Student: The target is a heavy-metal-associated domain-containing protein from Hymenobacter: MAIPPPNVNPNQLVRYVVQIDAMQDTDSIGQVRQLLTELKLLVDRIEPGEVEVAVTHPDSPGQDDIREALLEAGFSVQNITVQTG

The starting design is an 81-residue minibinder: SPRDARLQLLVNMFPFLEEGGSEEDLKKIRKGLKKMAKIYPELKELEKAVNAFSAKEMIKNKEEFMDLMLKTNNQISAREQ

Predicted starting complex, target first:
């Protein structure tokens, strides 16, 4: 698809919205924040049950990588939604 | 939105550090950091670091800059949590 005209910034934030039912307290929220930060993901917002991360690079961890890393740390992922903009 | 603008600024800095960029690219980053640091005081440390180094020096030290970017973002995110 064509890139938008130069007078409109063509950048588009891509976020993963990750549902983690077990992440309900400050300790688990902190663990998830640290784990995702170690993956070089920008944690945008985190609240009980849900974390949003921004994609930083084409080589950034994808959805399956995020799910696997969280599972290895003991966090089952219920759903991942991709948001743009 | 200031939140989206901050995130977009930080997201744009990663390809600059990973793939390399020009001094012109760096000037744009510096302008954005100056604007955002007025809104988010946590960005002042990052702004100072970015202003102190040439594009080549930043790319040579990219891991340190990425760590500072992630640290700064987490400070803002945690405050807004």

How does it sit?

Tutor: All structures and binding effects here are computed from models, not measured. Binder helix 1 lies against target L13, L42, D44, T56 and H57, while helix 4 meets target R33, T37, K40 and the backbone of a neighbouring strand.

Student: Each step modifies the incumbent, the best design so far. True or false: E19->R + L70->I would favor binding.

Tutor: False; it is predicted to disfavor binding. Binder R19 loses the glutamate's hydrogen bond to target H57, and I70 trades target T37 for L42. Either replacement could be responsible.

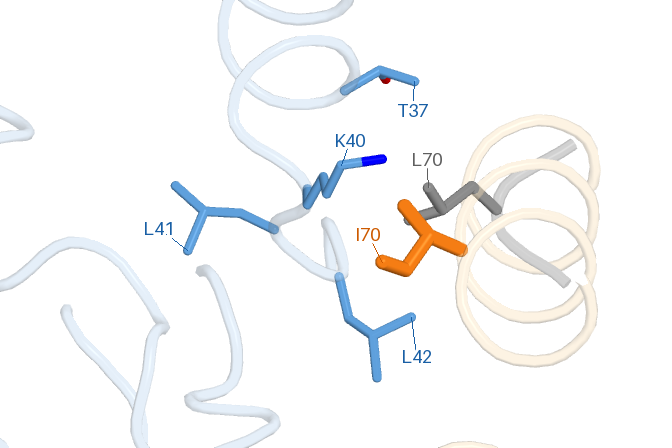
L70->I beside target T37, K40 and L42, with the old side chain gray, the new orange and target residues blue. In every panel, a dashed line is a polar contact in that particular model; some don't hold up in repeat predictions, and the text doesn't count them.

Student: How would V11->K change the interaction?

Tutor: It is expected to weaken it. The valine rests against target L13, whereas lysine reaches target T56 and the P10 backbone. Here that may not repay the lost hydrophobic contact.

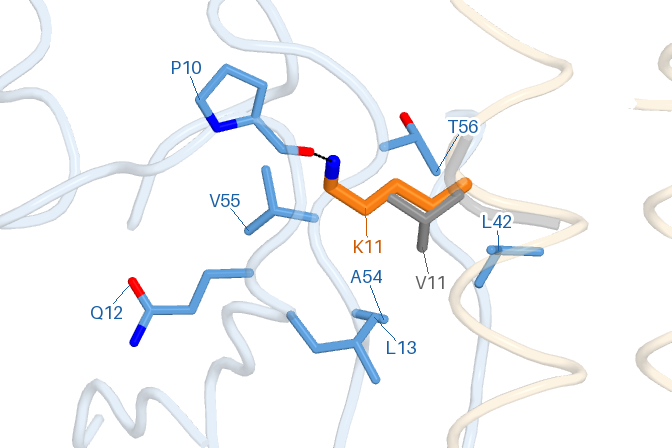
V11->K near target P10, L13 and T56.

Student: With R3->K + Q8->S, would the complex be more or less stable?

Tutor: Less stable, as modelled. Lysine keeps the charge but loses arginine's salt bridges to target D44 and E52, and serine only grazes target L13, where glutamine packed. Both may lack the reach.

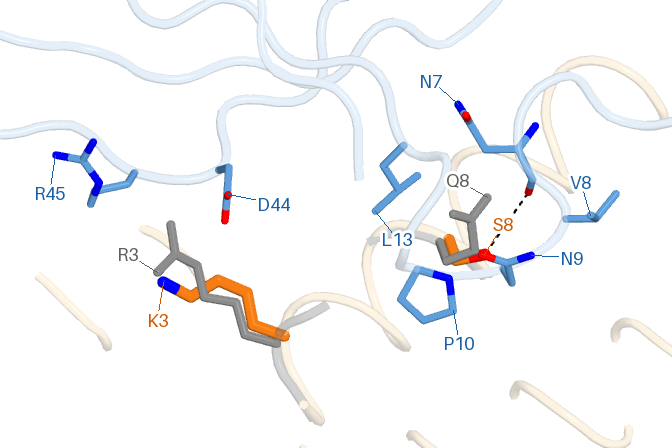
R3->K + Q8->S near target P10, L13, D44 and R45.

Student: True or false: R3->Q + E18->W would favor binding.

Tutor: False; predicted binding declines. Binder Q3 has a hydrogen bond to target D44 in place of the salt bridges. Binder W18 bonds to target H57, but binder E19 stops doing so, perhaps cancelling that gain.

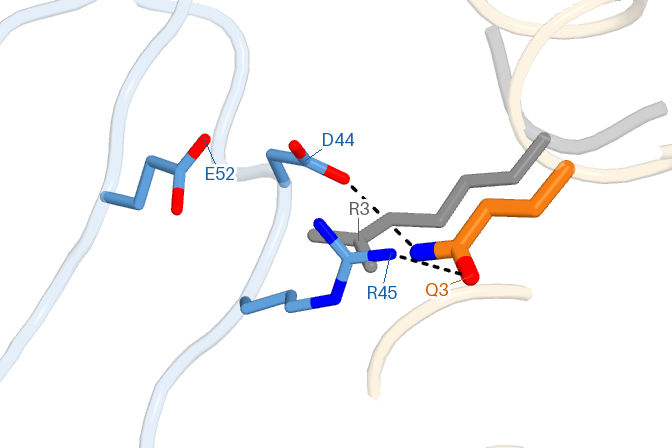
R3->Q beside target D44, R45 and E52.

Student: What would A78->E do to the interaction?

Tutor: It is predicted to strengthen it, and this becomes the incumbent. On helix 4, alanine hardly reaches target R33. Glutamate lies against it and forms a salt bridge, so length and opposite charge probably both help.

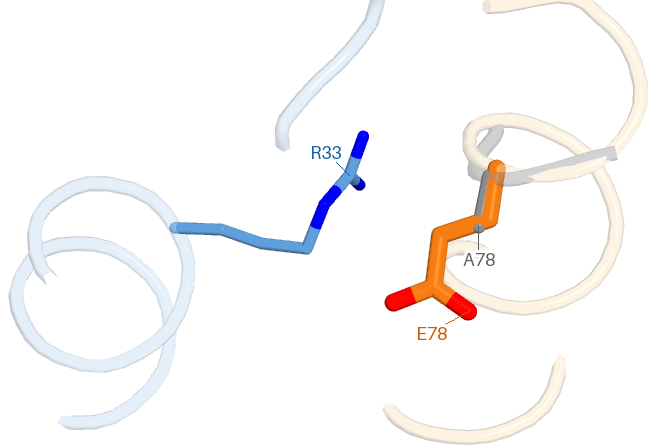
A78->E beside target R33.

Student: Would V11->R + N12->K make the complex more or less stable?

Tutor: Less stable, by prediction. Binder R11 gives up target V55 and bonds to the backbone of target P10 and Q12, while binder K12 newly bonds to target N11. Binder Q8 and S77 lose backbone hydrogen bonds, which may outweigh those additions.

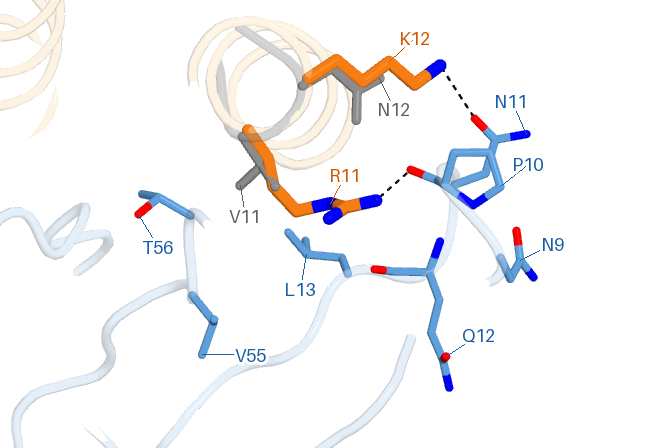
V11->R + N12->K near target P10, N11, Q12 and T56.

Student: True or false: relative to the incumbent, V11->K + P15->I would favor binding.

Tutor: True in the models, and both carry forward. Binder K11 keeps target T56 and bonds to the target Q12 backbone, while I15 only brushes target H57, where proline packed. V11->K alone hurt earlier, so context matters. Removing proline may relax helix 1, but that replacement is never isolated, and binder E78 is now present too.

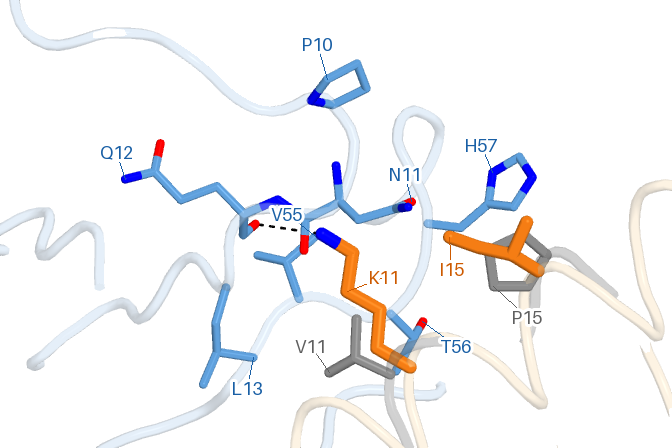
V11->K + P15->I near target Q12, T56 and H57.

Student: How would N73->L + E78->M change the interaction?

Tutor: It is expected to weaken it greatly. Leucine cannot make asparagine's side-chain hydrogen bond to the target V43 backbone, and methionine touches target R33 without the salt bridge. The binder also shifts, suggesting that these polar contacts help position it.

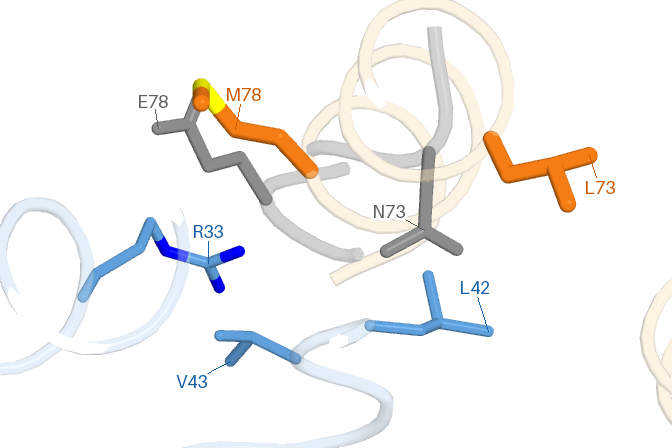
N73->L + E78->M near target R33, L42 and V43.

Student: If E19->Q + N74->Q went in, would stability rise or fall?

Tutor: Computed stability falls sharply. Binder Q19 loses the hydrogen bond to target H57, and Q74 loses those to target R33 and T37. Even conservative replacements can apparently spoil hydrogen-bond geometry.

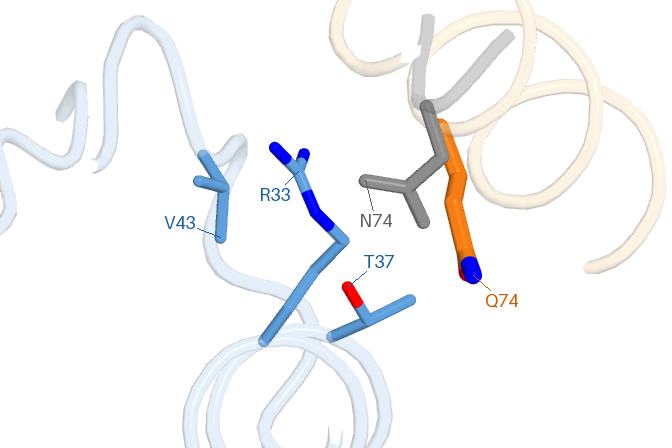
N74->Q beside target R33, T37 and V43.

Student: True or false: F14->R would favor binding.

Tutor: False; predicted binding is about the same, so the incumbent stays. Phenylalanine covers target L42 and T56. Arginine leaves the former but hydrogen-bonds to target T56 and S60, seemingly an even trade.

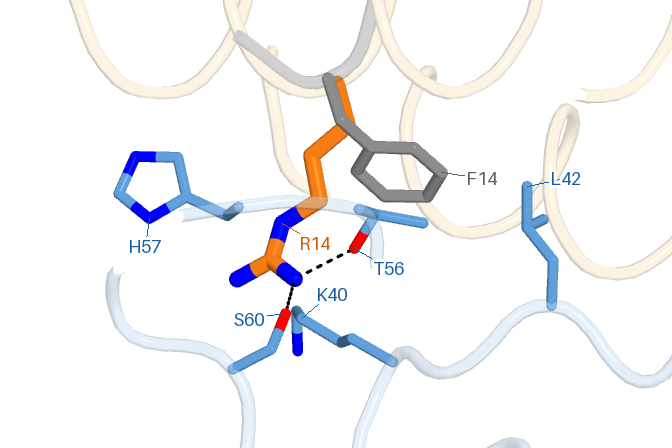
F14->R near target L42, T56, H57 and S60.

Student: How would E78->S affect the interaction?

Tutor: The models say it weakens it. Serine still hydrogen-bonds to target R33, but the packing and salt bridge disappear. A small neutral partner seems to offer this arginine less.

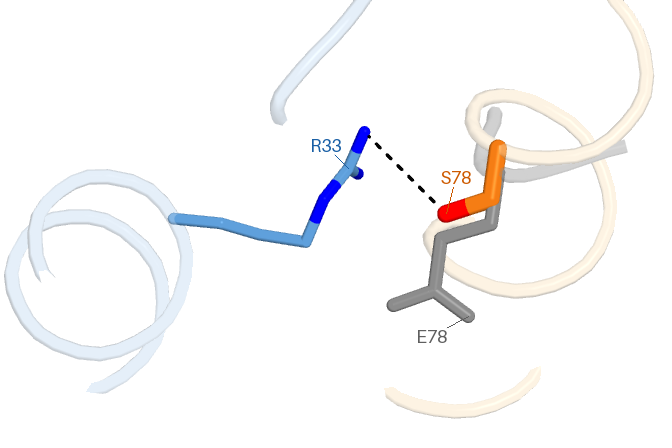
E78->S beside target R33.

Student: Is the complex more or less stable with E63->I + E78->H?

Tutor: Less stable, as predicted. Binder I63 loses the salt bridge to target K40, and H78 scarcely meets target R33. Two positive target residues each lose an acidic partner, which plausibly explains it.

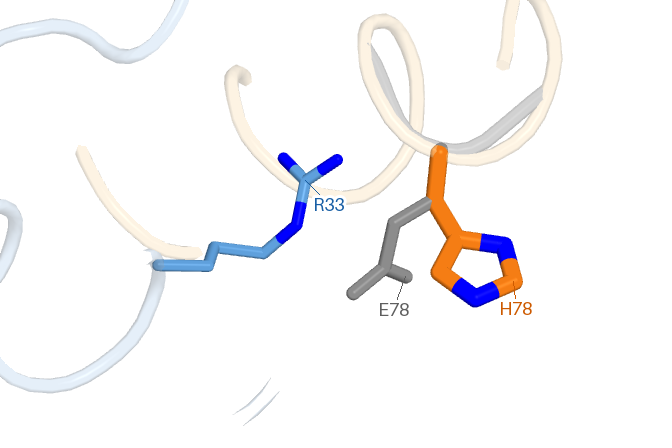
E78->H beside target R33.

Student: True or false: S77->Q would favor binding.

Tutor: False; it is expected to disfavor it. Glutamine keeps the bond to target R33 but drops serine's bonds to the target V43 and D44 backbone. Binder N74, E78 and Q81 also lose polar links to target R33, possibly through crowding.

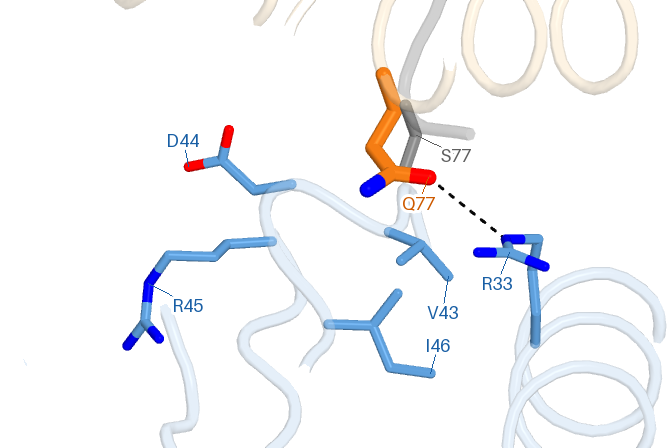
S77->Q near target R33, V43 and D44.

Student: How would L70->N + N73->W change the interaction?

Tutor: It is predicted to weaken it severely. The variant cannot be placed reliably, so its contacts are unknown. Losing leucine's packing against target T37 and K40, or forcing a large ring toward the target V43 backbone, could be the cause.

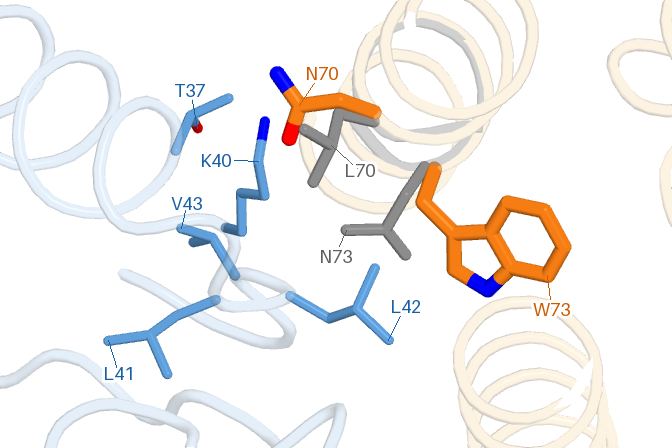
L70->N + N73->W laid onto the incumbent's pose, near target T37, K40, L42 and V43.

Student: Would D4->F + F14->S leave the complex more or less stable?

Tutor: More stable by prediction, making this the incumbent. Binder S14 gives up target L42 but bonds to the target T56 backbone, and binder M69 now covers that leucine. Binder F4 loses the salt bridge to target R15 and only skims target L13, so its contacts explain no gain. Neither replacement can be credited alone.

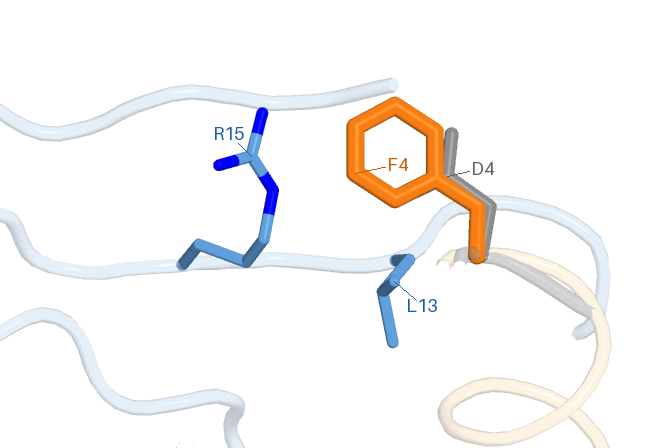
D4->F beside target L13 and R15.

Student: True or false: L7->I + E78->D would favor binding.

Tutor: False; modelled binding is far weaker. Isoleucine, branching nearer the backbone, loses target L42 and A54. Aspartate keeps the charge but appears too short to bridge to target R33.

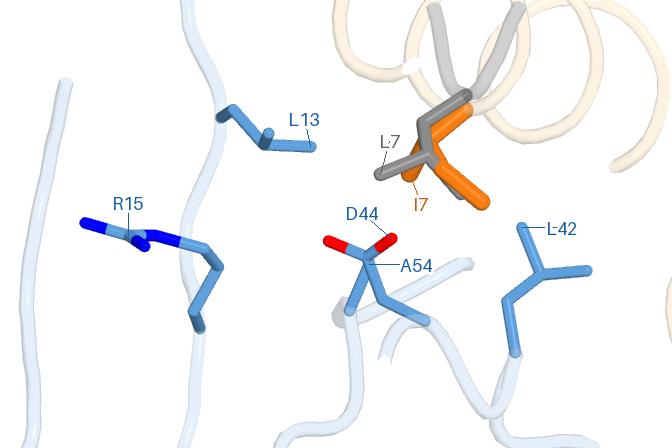
L7->I among target L13, L42, D44 and A54.

Student: What would S14->Y + E19->T do to the interaction?

Tutor: It is expected to weaken it greatly. Tyrosine lies against target K40, T56 and H57 but forfeits serine's backbone hydrogen bond, and threonine lets go of target H57. Added bulk does not seem to compensate.

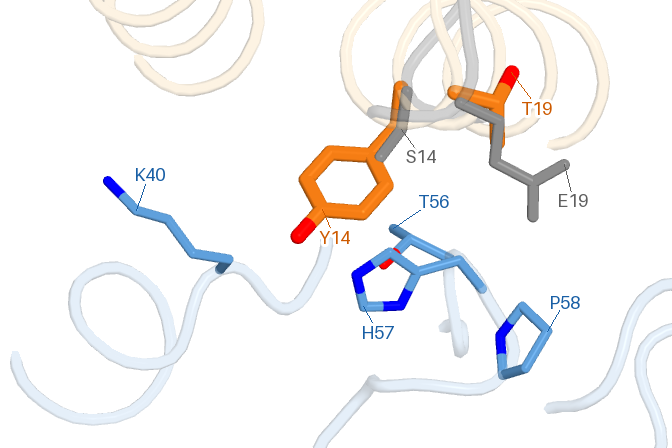
S14->Y + E19->T near target K40, T56 and H57.

Student: With K11->I + D67->E, is the complex more or less stable?

Tutor: Less stable in the models. Binder I11 retains target T56 but loses target L13 and the Q12 backbone bond. Binder E67, though still acidic, loses the salt bridge to target K40.

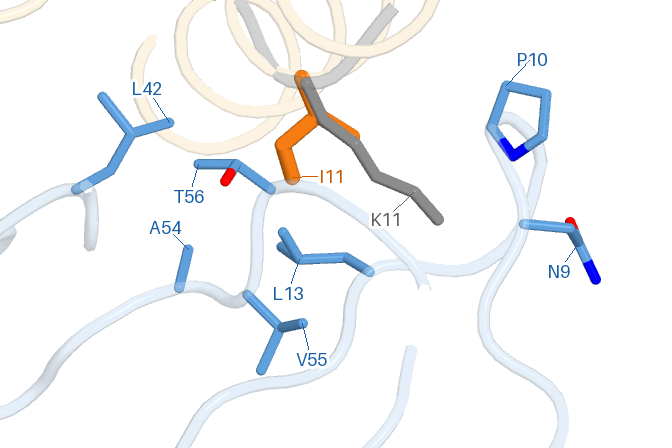
K11->I near target P10, L13 and T56.

Student: Which design comes out best?

Tutor: The one carrying D4->F + V11->K + F14->S + P15->I + A78->E: SPRFARLQLLKNMSIFLEEGGSEEDLKKIRKGLKKMAKIYPELKELEKAVNAFSAKEMIKNKEEFMDLMLKTNNQISEREQ

It is predicted to bind far better than the start, with a confidently modelled interface.

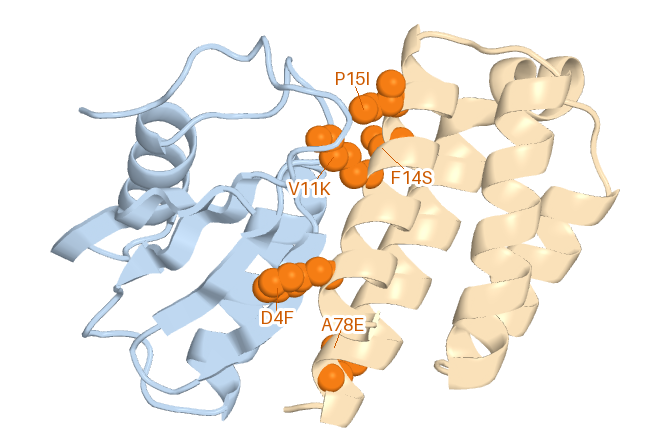
The final complex, with the target pale blue, the binder pale orange and the replaced side chains as orange spheres.

Student: What does this target want from a binder?

Tutor: On helix 4, the predictions favor E78 against target R33, the best-isolated gain. They also favor compact hydrogen bonders at binder N73, N74 and S77, facing target R33, T37 and the strand backbone. Binder L70 supplies hydrophobic packing, and acidic E63 and D67 pair with target K40.

On helix 1, they favor binder R3 by target D44, binder L7 against target L13, L42 and A54, and binder E19 by target H57. Binder K11 and S14 bond to the target backbone, and are favored in company with I15 and F4 respectively.

Much of this rests on paired replacements, but the predictions argue against enlarging binder positions 73, 74 or 77, shortening or neutralizing E78, replacing E19, and assuming that similar side chains are interchangeable.